# Designing a three-helix minibinder against a TOG domain of *Symbiochloris irregularis*

The binder covers a helical face of the target: a greasy strip of leucine, valine, alanine and cysteine, edged by acidic side chains and by loops with exposed backbone. The target is an XMAP215/Dis1/CLASP TOG domain-containing protein, a family known for binding tubulin. Structures and binding changes here are all computed, the latter from how a structure prediction model rates each variant's interface; nothing has been measured.

Target sequence: MAERYQGGLLKAAKQLPLSEQVGHKDWEVRSQAYDGMVAACESAYGSNGAAFLEFGPLLAKTVGDDSARAVGKALDALQAYLLLTTSDQAARIAQPICEVIASGAGTLRHHISTVVHKVGIVCALFVELDQPDAVL

Starting design, 63 residues: MTKQEAAAAMEEALEGAADEIVAYYEGLKERAREKRRRHPDARRRILIEVEELLQELIDLVRA

Modelled complex:
């Protein structure tokens, strides 16, 4: 009963705008939104999908998620986004993302042990940005 | 050198033992240092933040 009830809430939440899903009070709704972003990035449309331009600004906020399960999925979505986006777009969100992860290290220390390699992959992607942003 | 290659190399390194993972993070720090010598101020600041994050990851893996 509880699992079926929660499934109904998650299904209804998919009808919300993505920004409302990412800002939702329920960590499971936020996690579902991150999974949806990964699926969109991996779809046949990839970076040409209609919602893709929204992902960068949203992901810059989501890596501060206070749920350990949700933050891991946010990092998966960030990885998928960074693989597809341009170096210019990645550079615009890189510093806010690094600052959020670094500022949360003290409050996330017990979570970081479960997501440490996901942060490592994101760091590798930022090191390998192909083009510097001539204007920031 | 490409983003796809970098992600795949990290995933492969992460299958290794803790000291292999640390060695890979140390290599990324050095690569970031090398790159920031060549980049404008804004890109350089991003690479400095990444170096600091990589050190925190090393510390966590060793703990």
């Amino acid at each position: 009963m509880a699992e079926r009830y929660q499934g109904g809430l998650l299904k209804a939440a998919k009808q919300l705008p993505l920004s409302e899903q990412v800002g939702h009070k329920d960590w499971e709704v936020r996690s579902q939104a991150y999974d949806g972003m990964v699926a969109a990035c991996e779809s046949a449309y990839g970076s040409n999908g209609a919602a893709f331009l929204e992902f960068g600004p949203l992901l810059a906020k989501t890596v501060g998620d206070d749920s350990a399960r949700a933050v891991g999925k946010a990092l998966d979505a960030l990885q998928a986004y960074l693989l597809l986006t341009t170096s210019d777009q990645a550079a615009r969100i890189a510093q806010p993302i690094c600052e959020v992860i670094a500022s949360g290290a003290g409050t996330l220390r017990h979570h970081i042990s479960t997501v440490v390699h996901k942060v490592g992959i994101v760091c590798a992607l930022f090191v390998e940005l192909d083009q510097p942003d001539a204007v920031l | 050198m490409t983003k796809q290659e970098a992600a795949a190399a990290m995933e492969e390194a992460l299958e290794g033992a803790a000291d292999e993972i640390v060695a890979y993070y140390e290599g990324l720090k050095e690569r970031a240092r090398e790159k920031r010598r060549r980049h404008p101020d804004a890109r350089r600041r991003i690479l400095i933040e990444v170096e600091e994050l990589l050190q925190e990851l090393i510390d966590l893996v060793r703990a």

In the starting model, helix 1 of the binder lies along target residues L82 to T85 and G120 to E128, with K3 hydrogen-bonding to the backbone of L82 and T85. Helix 2 places R31 and K35 beside the target's E128. Helix 3 supplies the main greasy ridge, I46, V50, L53, L54, L57 and L60, which faces target residues from A91 to A102 and from I112 to F126. Each design below is compared with the incumbent, meaning the best-ranked design at that point.

1. Computed K35R + P40M + E49Q vs. the incumbent; strongly negative for predicted binding, so the incumbent stays. In the incumbent, K35 on helix 2 pairs with the target's E128 and hydrogen-bonds to the backbone of V127. P40 sits in a loop without steady target contact, and E49 on helix 3 lies against C98, with the like-charged E99 close by. The model gives no dependable placement for the new side chains, so the contacts can't say which mutation does the harm.

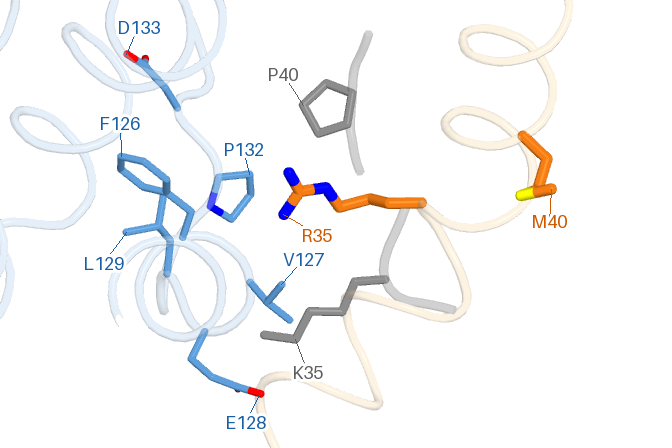
K35R and P40M near target residues F126 to L129, P132 and D133, with the variant laid onto the earlier design's pose (old side chains gray, new ones orange, target residues blue). Only one of the repeated predictions is pictured each time, with dashes for its possible hydrogen bonds; only those that persist from model to model count as bonds in the text.

2. The binder with L57F + L60F is predicted to underperform the incumbent by a wide margin, and is not carried forward. Both positions are on helix 3, where L57 rests against the target's V116 and V119, and L60 against I112. Phenylalanine keeps the greasy character but is bulkier and aromatic, so a poor fit is a plausible reason. The variant's pose is too uncertain to show it.

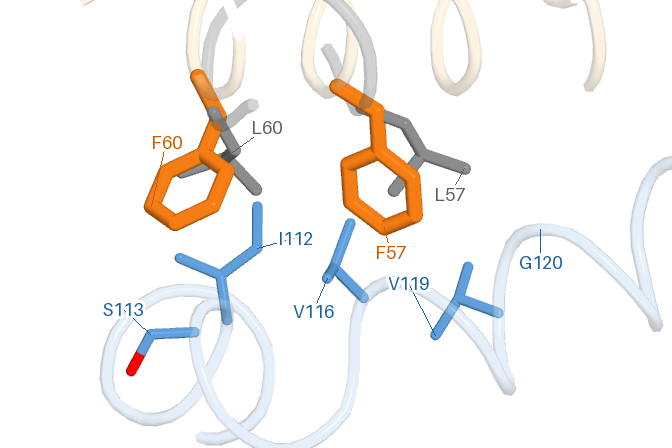
L57F and L60F beside target residues I112, S113, V116, V119 and G120.

3. The A6G + E11A + I46A variant's affinity for the target is estimated to be lower than that of the incumbent, which remains in place. On helix 1, A6 loses most of its contact with the target's E128 on becoming glycine, and A11 no longer reaches I121 as E11 did. On helix 3, I46 covers A91 and A94, whereas A46 touches A94 and Q95. K3 also lets go of L125, and R31 of V127. All three mutations shorten a side chain, so lost contact area probably contributes, though their shares can't be separated.

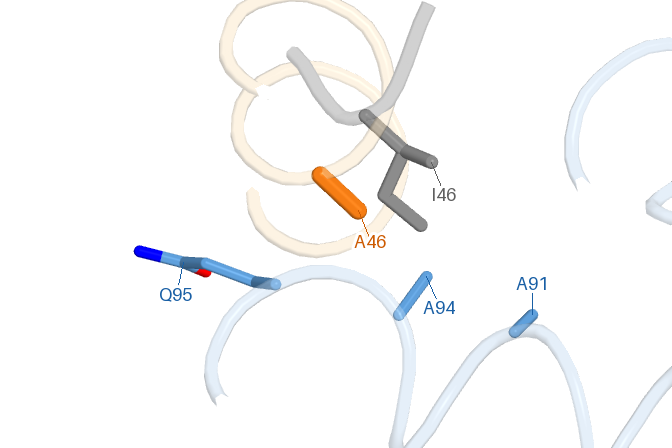
I46A beside target residues A91, A94 and Q95.

4. M1L + Q4I, compared with the incumbent, is predicted to preserve affinity for the target, and the incumbent is kept. Both residues are at the start of the binder, on the rim of the interface. M1 only grazes the target's E128 and D130, and L1 only grazes E128 and Q131; residue 4 makes the same faint contact with L83 as glutamine or as isoleucine. Side chains that touch so little probably have little to gain or lose. A new salt bridge from R43 to the target's D130 brings no predicted benefit overall.

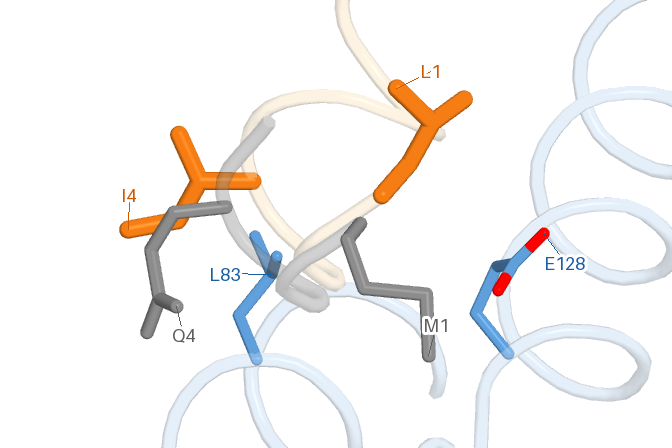
M1L and Q4I near target residues L83 and E128.

5. Introducing E49S + L54W is expected to lower binding to the target sharply, and the incumbent holds. These helix 3 residues both meet C98 or C123 on the target: E49 lies against C98, and L54 against C123. Serine is shorter and uncharged, while tryptophan is much larger than leucine. Crowding by the tryptophan is one possible cause, but the variant has no trustworthy pose to confirm it.

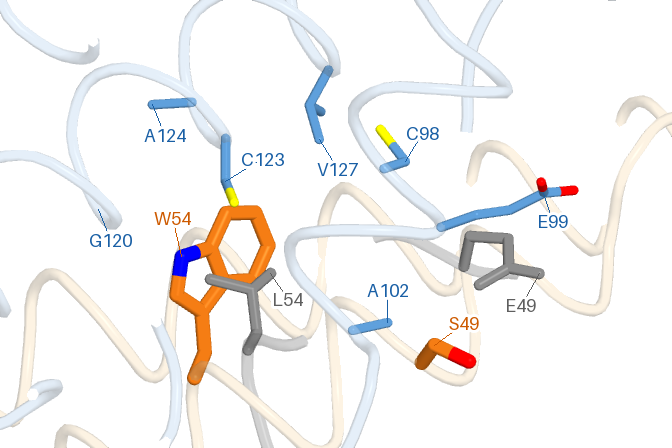
E49S and L54W among target residues C98, E99, A102, G120, C123, A124 and V127.

6. Once the K3R + E11K + L53I variant is considered, binding of the binder to the target is expected to increase relative to the incumbent, so this design becomes the new incumbent. On helix 1, R3 keeps K3's hydrogen bonds to the backbone of L82 and T85 and adds one to S87, along with a salt bridge to D133. K11 still touches I121 and now hydrogen-bonds to Q79. On helix 3, I53 meets the same four target residues as L53: C98, I101, A102 and C123. The likeliest help is the added polar and charged contact on helix 1, but the three mutations were never tested apart.

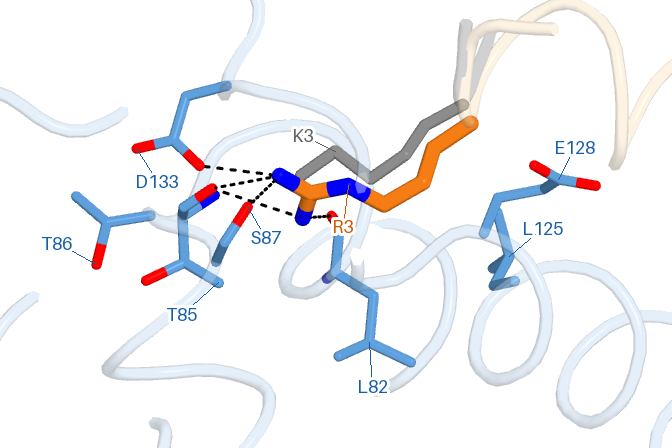
K3R beside target residues L82, T85, T86, S87, L125, E128 and D133.

7. Computed R3E + A7V vs. the incumbent; strongly negative for predicted binding, and the incumbent is unchanged. R3 gives up its hydrogen bonds to L82, T85 and S87 and its salt bridge to D133; E3 is left touching L125 and L129. V7, also on helix 1, keeps A7's contact with L125 and adds I121. A negative charge near the target's E128 and D133 is a likely liability, although A7V is not tested alone.

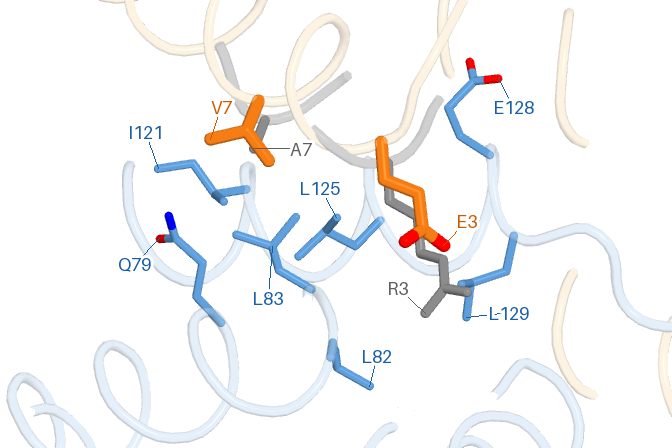
R3E and A7V near target residues Q79, L82, L83, I121, L125, E128 and L129.

8. The binder with A7E + L57G is predicted to fall far short of the incumbent, which stays. A7 on helix 1 sits against the target's L125, and L57 on helix 3 against V119. One mutation puts a charge at a greasy contact, and the other removes a greasy side chain altogether. Either could plausibly hurt, but without a reliable pose the two effects can't be told apart.

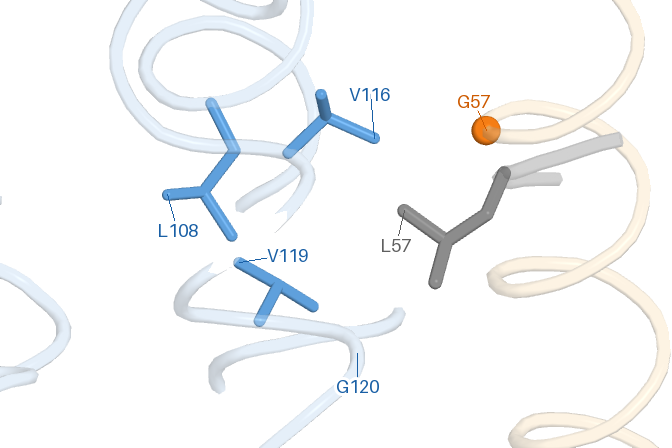
L57G beside target residues L108, V116, V119 and G120.

9. The R3W + R43Q + E49D variant's affinity for the target is estimated to be far lower than that of the incumbent, so the incumbent remains. W3 spreads over T85, T86, S87, A90, L125 and L129 but has none of R3's hydrogen bonds or its salt bridge. On helix 3, R43 pairs with the target's D88 and bonds to the backbone of L129, while Q43 makes only faint contact there. D49 still touches C98. Losing two positive charges beside acidic target residues is a reasonable explanation, with the three mutations entangled.

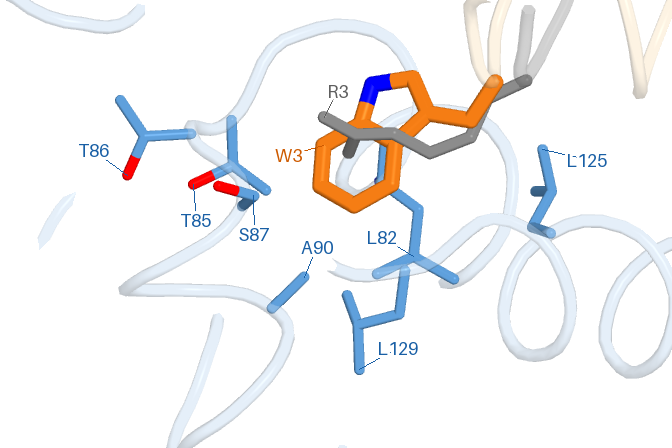
R3W among target residues L82, T85, T86, S87, A90, L125 and L129.

10. L14F + R31F + L60R, compared with the incumbent, is predicted to reduce affinity for the target severely, and is dropped. On helix 1, L14 touches H117 and I121, whereas F14 touches S113 and H117. On helix 2, F31 keeps the contact with V127 but cannot form R31's salt bridge with E128. On helix 3, R60 gains a hydrogen bond to the backbone of A105 while losing L60's contact with V116. The missing charge pair at E128 is a probable cost, not an isolated one.

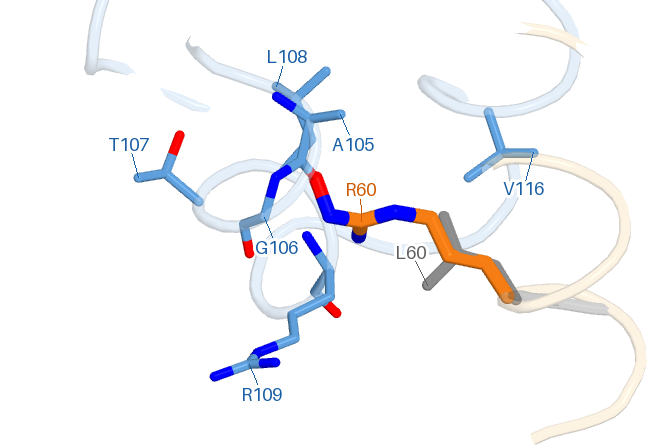
L60R near target residues A105, G106, T107, L108, R109 and V116.

11. Introducing K11R + L14D + R45M is expected to lower binding to the target, and the incumbent is retained. R11 reproduces K11's contacts, a hydrogen bond to Q79 and a touch on I121. M45, on helix 3, grazes Q95 just as R45 does. The larger change is on helix 1, where D14 hydrogen-bonds to H117 but leaves I121. A charged side chain replacing a greasy one is the likeliest problem, though this is inferred from the contacts alone.

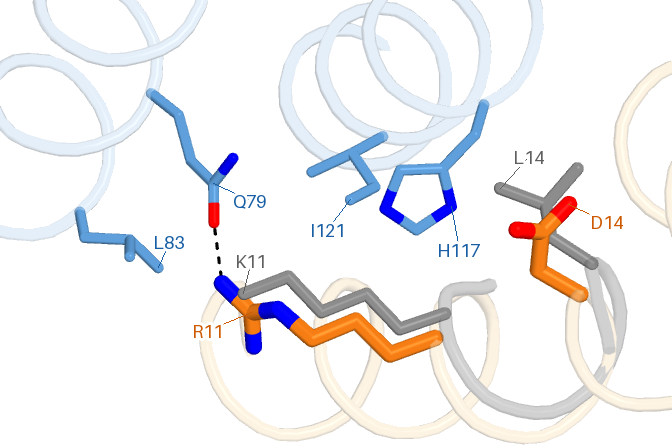
K11R and L14D near target residues Q79, L83, H117 and I121.

12. Once the L14Y + I53L variant is considered, binding of the binder to the target is expected to decrease relative to the incumbent, which keeps its place. Y14 touches H117 but not I121, and K11 loses its hydrogen bond to Q79. L53 meets the same four target residues as I53, so the contacts give no sign that position 53 is responsible. The lost polar contact at Q79 may matter.

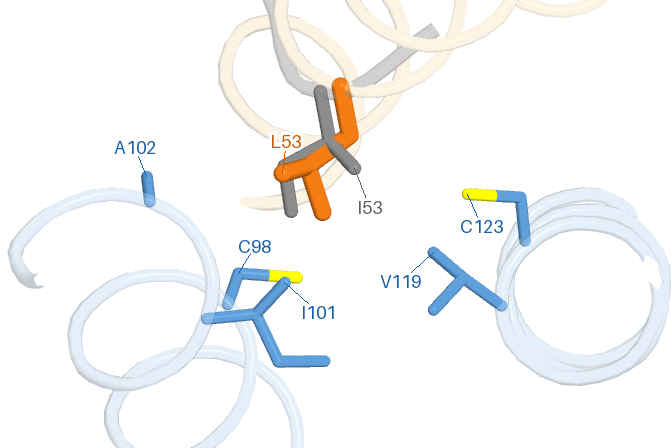
I53L beside target residues C98, I101, A102, V119 and C123.

13. Computed R3K + L14F + R31H vs. the incumbent; strongly negative for predicted binding, so nothing is carried forward. K3 keeps the hydrogen bonds to the backbone of L82 and T85 but loses the one to S87 and the salt bridge to D133. F14 touches V116 and H117, not I121. H31 still hydrogen-bonds to E128, without the salt bridge R31 makes. Weaker charge pairing with the target's acidic residues fits the result, while a new salt bridge from R43 to D130 evidently doesn't make up for it.

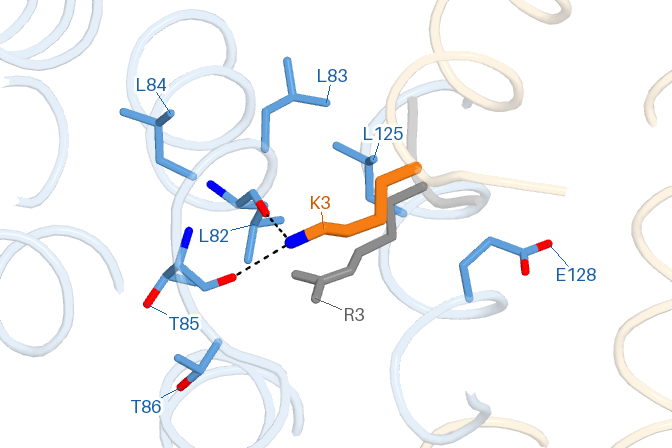
R3K near target residues L82 to T86, L125 and E128.

14. The binder with Q4V + L28K is predicted to underperform the incumbent badly, and the incumbent stays. V4, on helix 1, loses Q4's contact with L83. On helix 2, L28 lies against A124 and V127; K28 keeps A124, gives up V127 and forms a salt bridge with E128. Contacts from A7 to L125, M10 to A124 and I53 to C98 also disappear. Placing a charge on this greasy patch probably costs more than the new salt bridge returns.

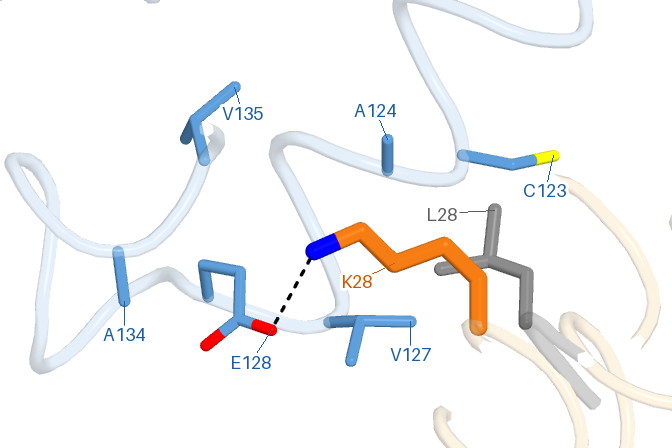
L28K near target residues C123, A124, V127, E128, A134 and V135.

15. The L14Y + E15G + I53L variant's affinity for the target is estimated to be lower than that of the incumbent, which is kept. Y14 touches V116 and H117 but not I121, and L53 loses I53's contact with C98. Residue 15, on helix 1, has no steady target contact before or after. Glycine tends to loosen helices, so E15G could hurt indirectly, but the model does not separate it from the other two.

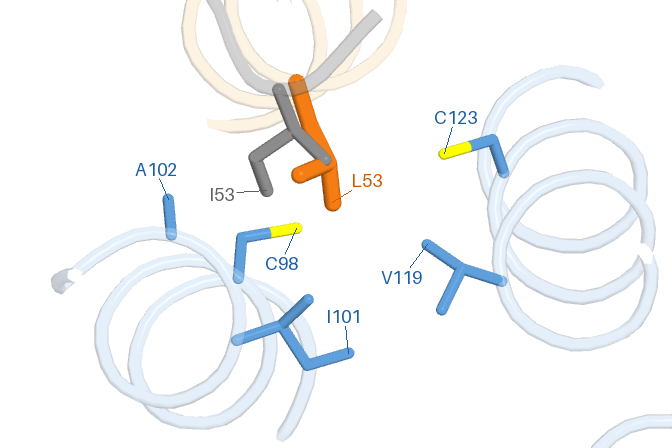
I53L beside target residues C98, I101, A102, V119 and C123.

16. M10A + E56R, compared with the incumbent, is predicted to enhance affinity for the target, and the design becomes the incumbent. On helix 1, A10 keeps M10's contact with I121 but loses G120 and A124. On helix 3, E56 only grazes L108, whereas R56 rests against it and hydrogen-bonds to the backbone of A102 and S103. E49 also gains hydrogen bonds to Q95 and to the backbone of E99. The new polar contacts probably outweigh the trimmed methionine, but the pair was not split.

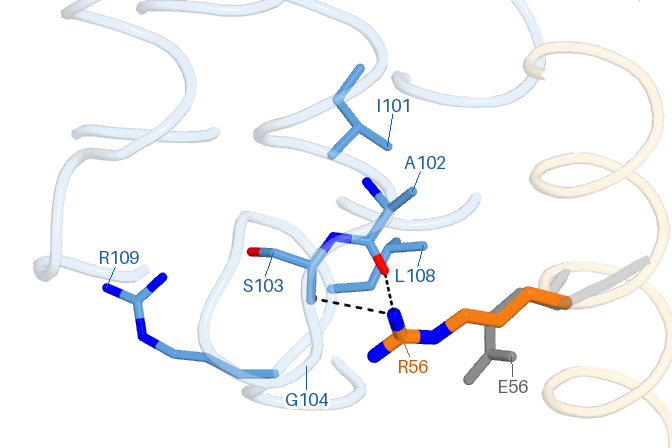
E56R beside target residues I101 to G104, L108 and R109.

The overall best is the last incumbent, the starting design with K3R, M10A, E11K, L53I and E56R. It is predicted to bind far better than the start.

Final design: MTRQEAAAAAKEALEGAADEIVAYYEGLKERAREKRRRHPDARRRILIEVEEILQRLIDLVRA

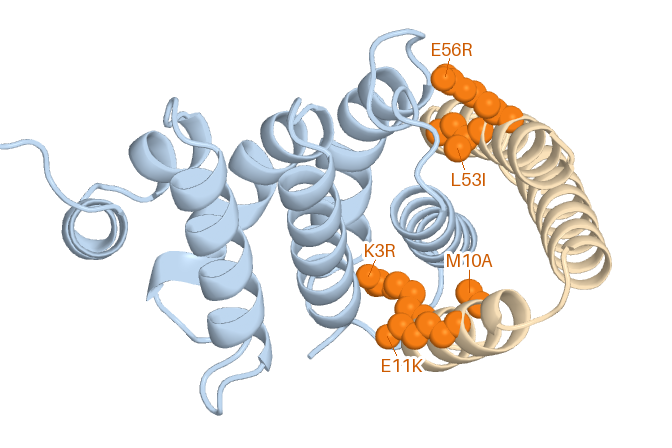
The whole final complex, with the target in pale blue, the binder in pale orange and the side chains that differ from the start as orange spheres.

**What this target wants from a binder**

The predictions favor a greasy core with positive charge around it. On helix 3, I46, V50, I53, L54, L57 and L60 line the target's strip from A94 to F126, and L28 continues it on helix 2. Medium-sized aliphatic side chains suit these positions; the designs that put alanine at 46, tryptophan at 54, phenylalanine or glycine at 57, phenylalanine or arginine at 60, or lysine at 28 all fall back, always alongside other mutations. Isoleucine or leucine at 53 remains open, since leucine was retried only together with L14Y.

At the acidic edge, arginine at 3 is favored over lysine, glutamate and tryptophan, and R31 and K35 are worth keeping beside E128. K11 reaches Q79, and R56 uses the exposed backbone at A102 and S103. E49 looks awkward next to E99, yet every replacement tried there sits in a losing design, and in the final model it hydrogen-bonds nearby.

Leucine at 14 is the safe choice over phenylalanine, tyrosine or aspartate, though the reason is unclear: the final design's own L14 touches only H117. Best avoided are negative charge near E128 and D133, charges on the greasy strip, and oversized aromatics within it. As most mutations came in groups, these are leanings to test singly, not rules.